The target is a putative pre-16S rRNA nuclease from unclassified Candidatus Peregrinibacteria.

Target sequence: MSLPNKGKILSLDLGTKRTGVALSDPSQRVAFPRDEIEHDSLESLIESLSVIIESEKVVGILVGLPLTLSGTESEQTRIAKEYSGKISEHFNLPIDSMDERFTTQEALKKMQSKTVDSDVAQILLVHYLC

Starting minibinder sequence: SEEDEIILRDSVAYLIGLYRAGELTEKKAEYRLRFNQQLFNAVSNPKVKEAAELRIRIYQVVLEIIRANQ

Computed backbone of the complex, before any changes:
Amino acid sequence: MSLPNKGKILSLDLGTKRTGVALSDPSQRVAFPRDEIEHDSLESLIESLSVIIESEKVVGILVGLPLTLSGTESEQTRIAKEYSGKISEHFNLPIDSMDERFTTQEALKKMQSKTVDSDVAQILLVHYLC
Amino acid sequence: SEEDEIILRDSVAYLIGLYRAGELTEKKAEYRLRFNQQLFNAVSNPKVKEAAELRIRIYQVVLEIIRANQ
Repeated sequence: MSLPNKGKILSLDLGTKRTGVALSDPSQRVAFPRDEIEHDSLESLIESLSVIIESEKVVGILVGLPLTLSGTESEQTRIAKEYSGKISEHFNLPIDSMDERFTTQEALKKMQSKTVDSDVAQILLVHYLC
Repeated sequence: SEEDEIILRDSVAYLIGLYRAGELTEKKAEYRLRFNQQLFNAVSNPKVKEAAELRIRIYQVVLEIIRANQ
């Protein structure tokens, strides 16, 4: 399902213990990283997301798919798909996914400093908005 | 462009709001400025570079405001 063209998009880099977070502005021109969510379960992640989704009036969610370089699914890919499905069901919001392989990971490899999960979420959202 | 200046103004206001709410610190804003400077230098895609350049401008203004109020 395609995401709305107006309103804030929430971008997620889903992990089992930490999730990177970024938000667009309402005109979908700029991506802002937000603090990572630390969680010990999908339920605790959903609780944290509900705070952000309500306060920021999020209209759609973008999730990165961590496919292997050959385009096959990994365990991380399967977890990301499971989590995104449960998140979509809970919030009843449009959700879409985007391949992380060549845009986000290539940019990160060229950078000389340590990056965090929200930086990944930000780069994903930047490429989606471009 | 005129559109970019509107986005800049609105984005600065949003981030200053986060700062006042305790959800953004000066150190985090400095990190995000450096991150976008590194991203600008690391990528070749002109749209991604242009987006990073706009964020650099945004965080520079945010930091000026934060520091002026200390």

Nothing here was measured: every structure and every effect on binding is a prediction.

The first step introduced L18N, Y31I and A51V into the starting binder, the initial reference, and the variant was expected to fall far short of it in binding. L18 had rested against target R34, Y31 had hydrogen-bonded to target D119, and A51 had only grazed target V126. Isoleucine cannot make tyrosine's hydrogen bond, but the variant could not be placed reliably on the target, so the cause remained open.

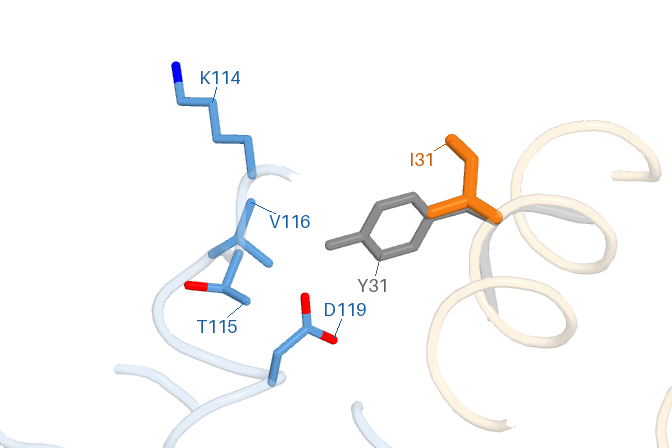
Y31I near target K114, T115, V116 and D119, with the old side chain gray, the new one orange and target residues blue. Each close-up shows one of several predicted models, with close polar atoms joined by dashes; the text follows the consensus of the predictions, so the two can differ.

Step 2, with R32K, Q38L and A42E, was predicted to be strongly affinity-lowering. On the binder's second helix, R32 had hydrogen-bonded to the backbone of target P33, Q38 had done so to target S113, and A42 had touched target K110. Lysine's shorter reach may have cost the backbone bond, though no dependable complex emerged to show it.

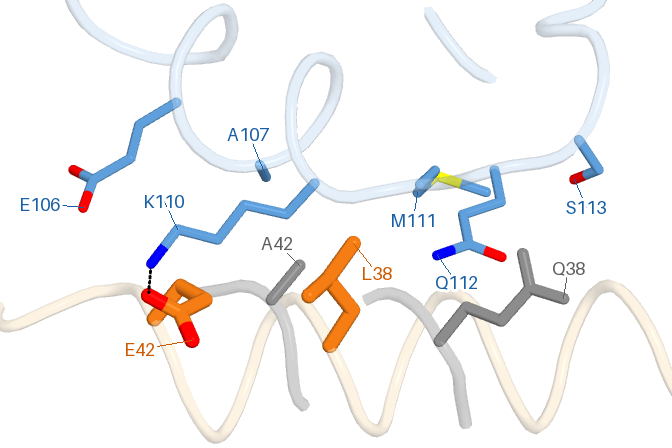
Q38L and A42E near target A107, K110, M111 and S113.

Modeling suggested that, upon Y14K and L18Y in step 3, the binder lost much of its affinity. Y14 had lain against target F32 and E56 while hydrogen-bonding to target R34 and E56. Lysine would remove the ring and bring positive charge near that arginine, which L18 also touched. The variant's placement was uncertain, and neither mutation could be blamed alone.

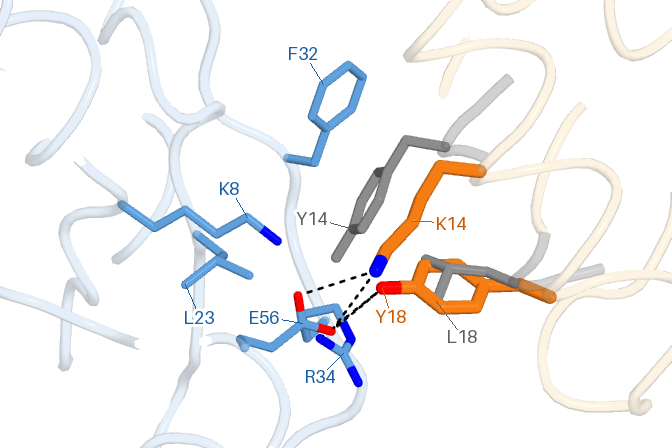
Y14K and L18Y near target K8, L23, F32, R34 and E56.

For Q38L and A42Q in step 4, the affinity prediction was a decline from the reference. L38 exchanged the hydrogen bond to target S113 for packing against target M111, while Q42 stayed on target K110. Elsewhere, binder R32 gave up its backbone bond to target P33 and formed a salt bridge with target D119. The new contacts apparently did not repay those lost.

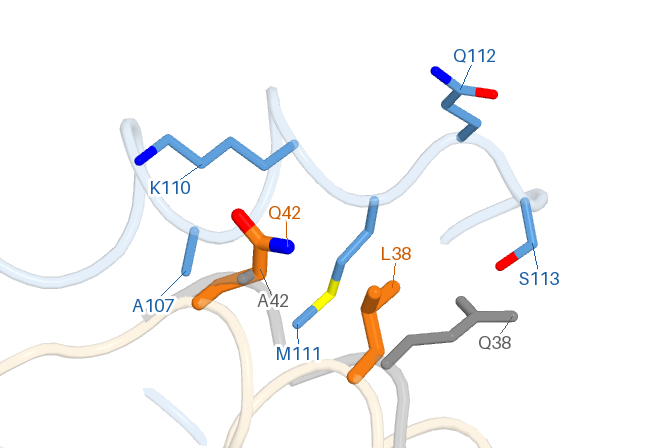
A42Q and Q38L near target A107, K110, M111 and S113.

Given L15A, L18E and L54V in step 5, the variant was expected to bind far more weakly than the reference. L15 had packed against target F32 and L18 against target R34, while L54 had just brushed target V30. Glutamate could in principle pair with the arginine, but no trustworthy arrangement was found. Removing so much hydrophobic surface was a plausible cause.

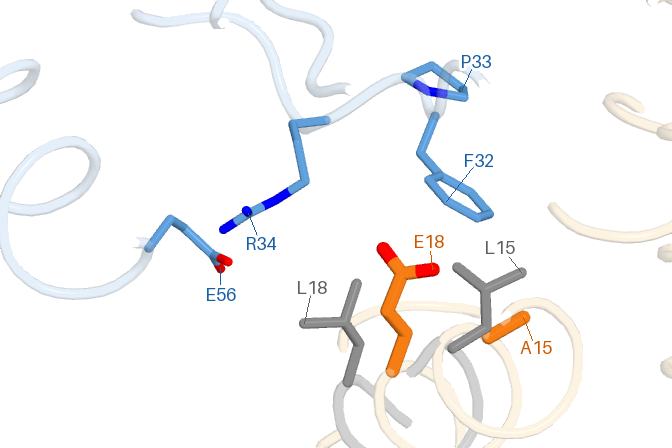
L18E and L15A near target F32, P33, R34 and E56.

Step 6 combined D10N, Y14E and Y31R and was computed to be sharply affinity-lowering. E14 formed salt bridges with target K8 and R34, R31 formed one with target D119, and position 10 stayed out of contact. However, E14 lost the tyrosine's packing and sat near the like charge of target E56. That repulsion and the missing rings may have outweighed the new salt bridges, which often contribute little when exposed to water.

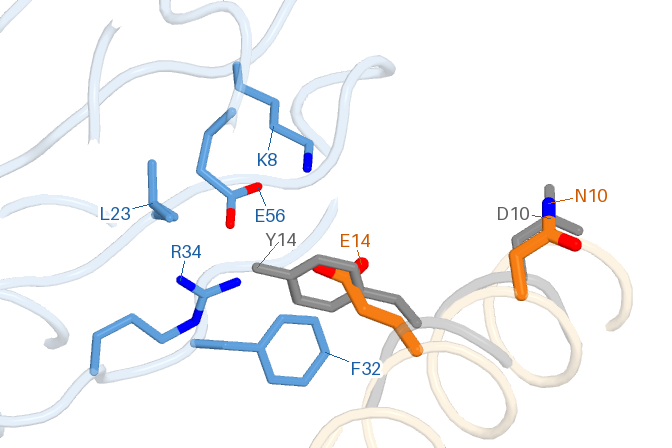
Y14E and D10N near target K8, L23, F32, R34 and E56.

Upon Q38M and L39F in step 7, modeling suggested that the binder gained affinity. L39 had touched only target M111, whereas F39 spread across target A107, M111, I123, V126 and H127. M38 lost glutamine's hydrogen bond but lay against target M111 and S113. The ring and the flexible methionine probably covered this largely nonpolar patch more fully, although their shares could not be separated. Both were carried forward in the new reference.

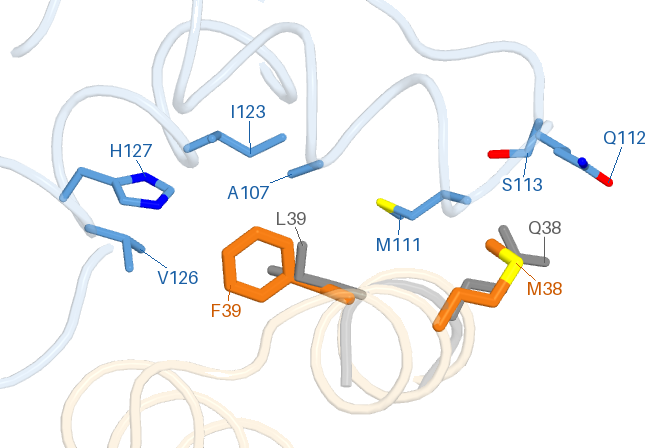
L39F and Q38M near target A107, M111, S113, I123, V126 and H127.

For I7V, A29V and Q60E in step 8, predicted affinity showed little departure from the reference. V7 reached target R29 and V30 just as isoleucine had, so the extra carbon seemed dispensable. Binder positions 29 and 60 had no lasting contact with the target before or after. The reference was kept.

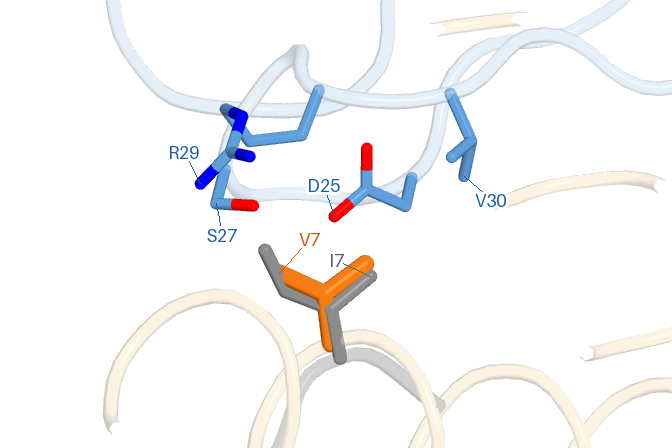
I7V near target D25, S27, R29 and V30.

With S11V, Y14E and F35A in step 9, the variant was expected to fall far below the reference in binding. S11 had touched target F32, and F35 had nestled among target M111, D119 and I123. Alanine could hardly fill that space, and glutamate again displaced the tyrosine beside target E56. Either might have been costly, but the complex was too uncertain to inspect.

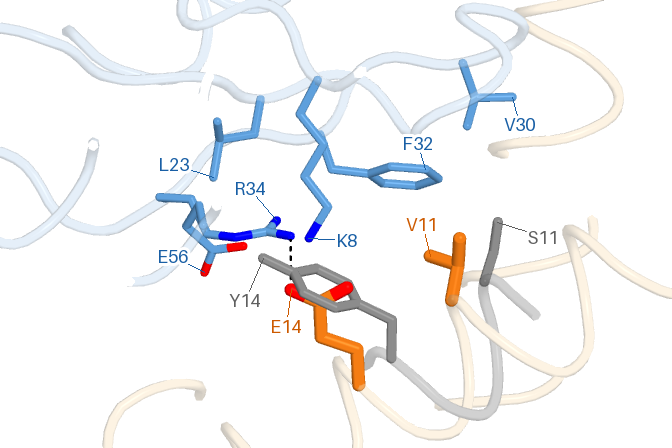
Y14E and S11V near target K8, V30, F32, R34 and E56.

Step 10, pairing E3Y with S11T, was predicted to lower affinity greatly. Tyrosine removed the charge behind E3's salt bridge to target R29, and threonine added a branch where the small S11 met target F32. Crowding there was possible, although without a credible placement it could only be inferred.

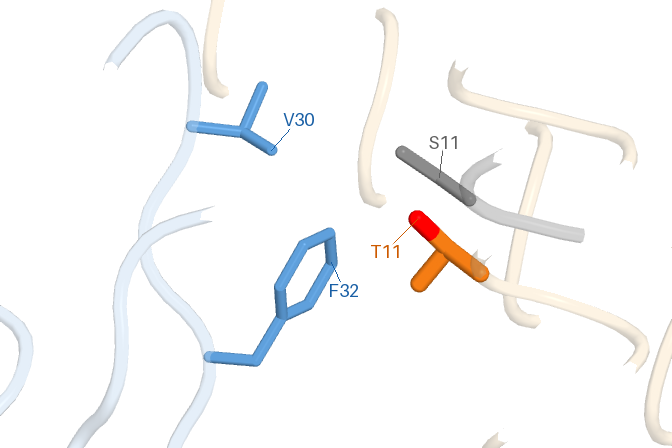
S11T near target V30 and F32.

Modeling indicated that, after F40Y and N45D in step 11, the binder roughly retained its affinity. Neither position, one in the second helix and one in the following loop, engaged the target steadily in either design. That probably explained why an added hydroxyl and charge mattered so little. Neither mutation was kept.

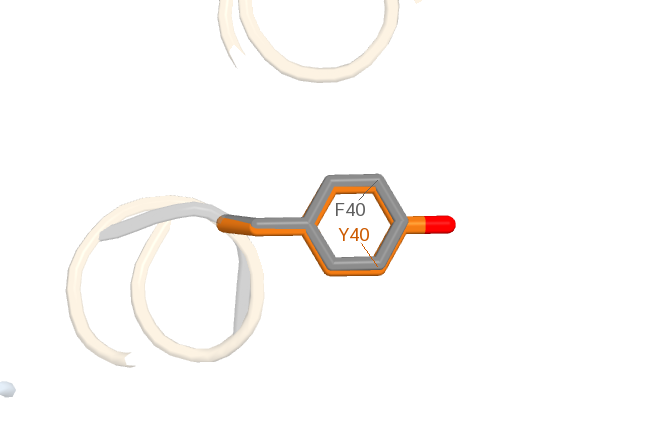
F40Y, with no target residue close enough to be drawn.

The affinity forecast for N36A, M38Y and I58L in step 12 was a decline. A36 lost a glancing contact with target Q122, Y38 kept target M111 but not S113, and L58 remained on target F32. A rigid ring may have suited position 38 less well than methionine, though binder I7 and R55 also slipped off target V30.

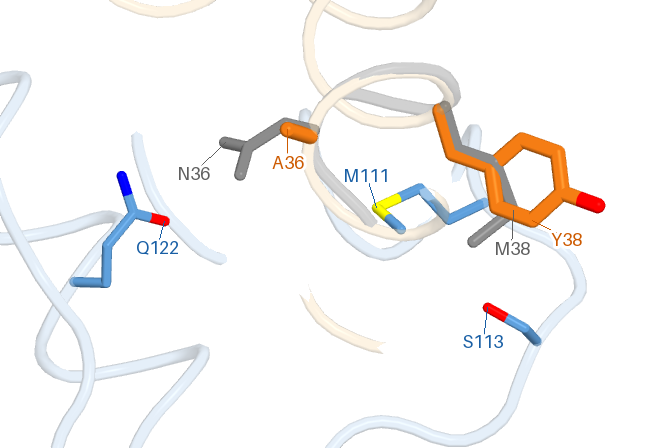
M38Y and N36A near target M111, S113 and Q122.

Given L18W, E23Y and F39H in step 13, the variant was expected to about equal the reference in binding. W18 extended beyond target R34 to target L23, F32 and P33, while Y23 replaced a salt bridge to that arginine with packing. The more polar H39 held target M111, I123 and V126 but lost A107 and H127. Gains and losses may have canceled, and the reference stood.

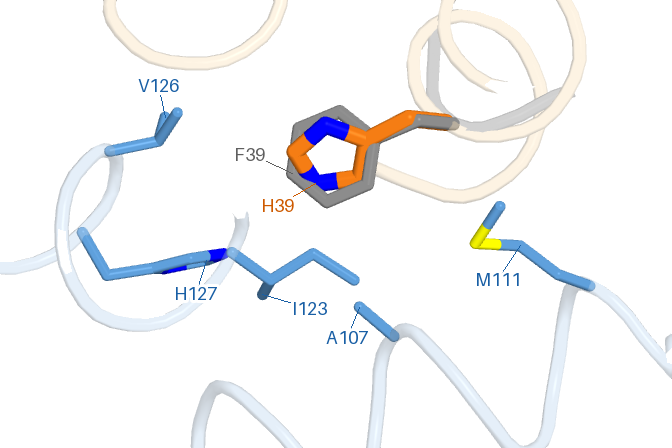
F39H near target A107, M111, I123, V126 and H127.

Step 14, with S11V and L18Y, was modeled as affinity-lowering. Y18 added a hydrogen bond to target R34, but V11 met target D25 and V30 instead of F32. Binder L15 and I58 lost that phenylalanine too. As in steps 9 and 10, a branched side chain at position 11 accompanied a setback, suggesting that a small one let the helix sit better.

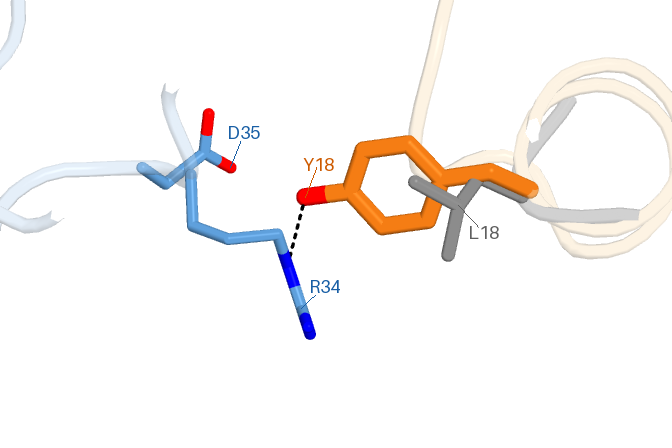
L18Y near target R34 and D35.

Upon L18K, F35A and F39L in step 15, modeling pointed to a large loss of affinity. F35 and F39 had together covered target M111 and I123, and both rings were now gone. K18 would also bring positive charge toward target R34. Poorer coverage and repulsion were reasonable suspects, but no reliable binding geometry was available to test them.

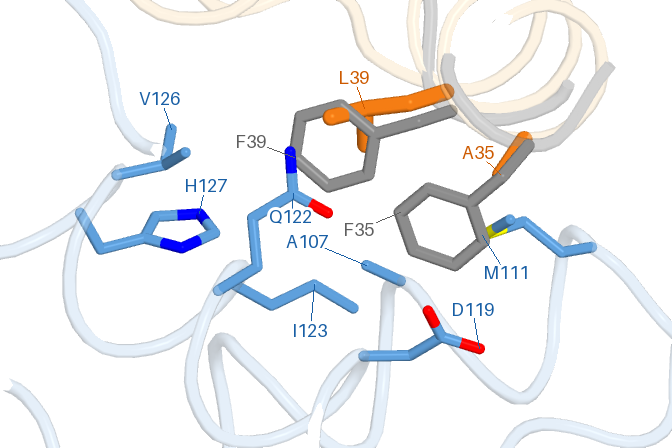
F39L and F35A, laid onto the reference's pose, near target M111, D119, I123, V126 and H127.

For I6E, I7V and R55I in step 16, the affinity prediction was an improvement over the reference. I55 met target V30 as arginine had, V7 kept target R29 and V30, and position 6 remained off the interface. Binder R32 gained a hydrogen bond to target Q122, and binder V48 and I58 regained target H127 and V30, respectively, while E3 lost its salt bridge to target R29. A nonpolar residue at 55 plausibly suited the target's valine better than a charged one, but no variant isolated that mutation. All three entered the new reference.

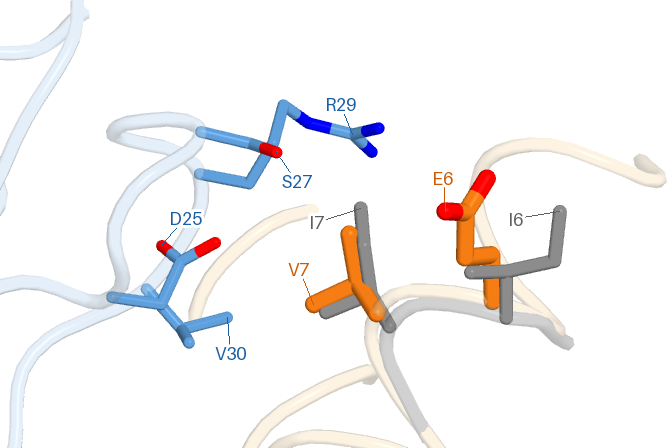
I7V and I6E near target D25, S27, R29 and V30.

With E23K, F35L and I55F in step 17, the variant was expected to fall short of the reference in binding. F55 reached beyond target V30 to target A31, F32 and V126. However, K23 forfeited the salt bridge to target R34, L35 no longer reached target I123, and binder Y14 parted from target E56. Broader packing at one site apparently could not offset the losses elsewhere.

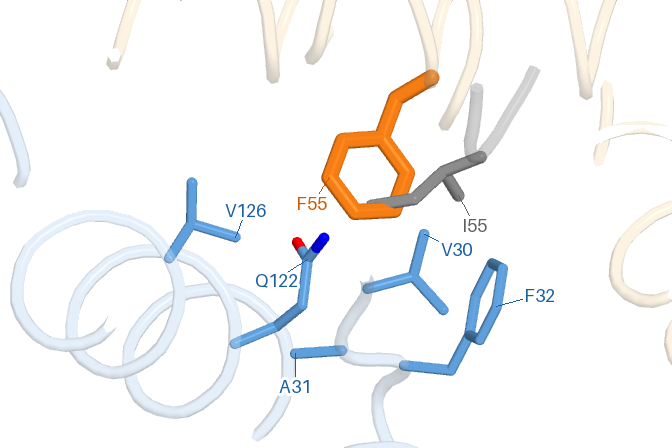
I55F near target V30, A31, F32, Q122 and V126.

Step 18, with L18M and I55L, was predicted to be roughly affinity-preserving. M18 only skimmed target R34, where leucine had packed, while L55 kept target V30 and added target F32. Both swaps conserved nonpolar character and approximate size, which likely made them tolerable. The reference was unchanged.

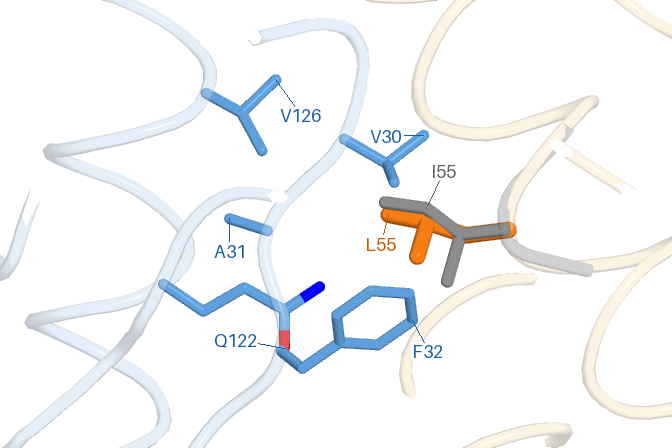
I55L near target V30, A31, F32, Q122 and V126.

Modeling suggested that, upon Y14K and L15I in step 19, the binder's affinity dropped steeply. Y14 had hydrogen-bonded to target R34 and E56, and L15 had leaned on target F32. The variant could not be positioned with confidence. The echo of step 3 cast suspicion on lysine, though isoleucine's different branching may have contributed.

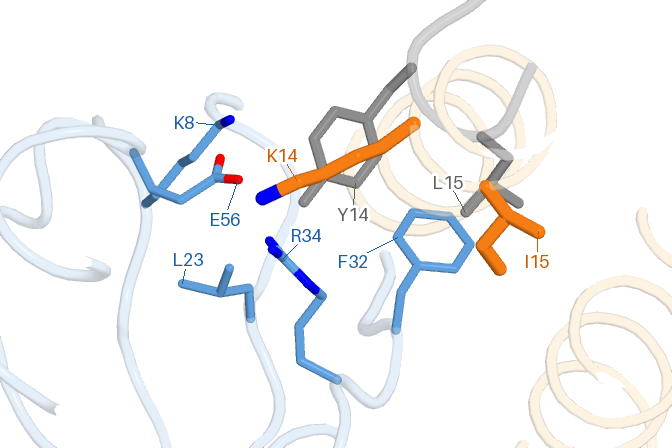
Y14K and L15I, laid onto the reference's pose, near target K8, L23, F32, R34 and E56.

The best design was that of step 16, carrying I6E, I7V, Q38M, L39F and R55I. It was predicted to bind far better than the start, with a confidently modeled interface.

Final sequence: SEEDEEVLRDSVAYLIGLYRAGELTEKKAEYRLRFNQMFFNAVSNPKVKEAAELIIRIYQVVLEIIRANQ

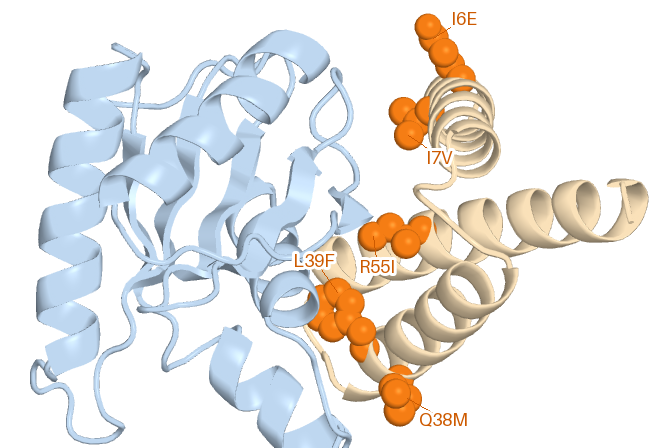
The final complex, with the target pale blue, the binder pale orange and side chains that differ from the start as orange spheres.

The predictions favor a binder that covers the target's patch around M111, I123 and V126 with large nonpolar side chains: phenylalanine at binder positions 35 and 39, and methionine at 38. Around target V30 and F32, they favor aliphatic residues at binder positions 7, 15, 54, 55 and 58, with a small serine at 11. Polar contacts frame this packing, with binder Y14 bonding to target R34 and E56, binder E23 pairing with target R34, and binder Y31 and R32 engaging target D119. Binder position 18 appeared to accept other large nonpolar residues, and positions 29, 40, 45 and 60, off the interface, tolerated the mutations tried.

The predictions argue against charge at binder position 14, branching at 11, smaller side chains at 35, replacement of Y31, and charged or small polar residues at 18. Each of these came with other mutations, so they are trends rather than isolated effects. Overall, the favored design extended its nonpolar coverage while keeping its tyrosine hydrogen bonds.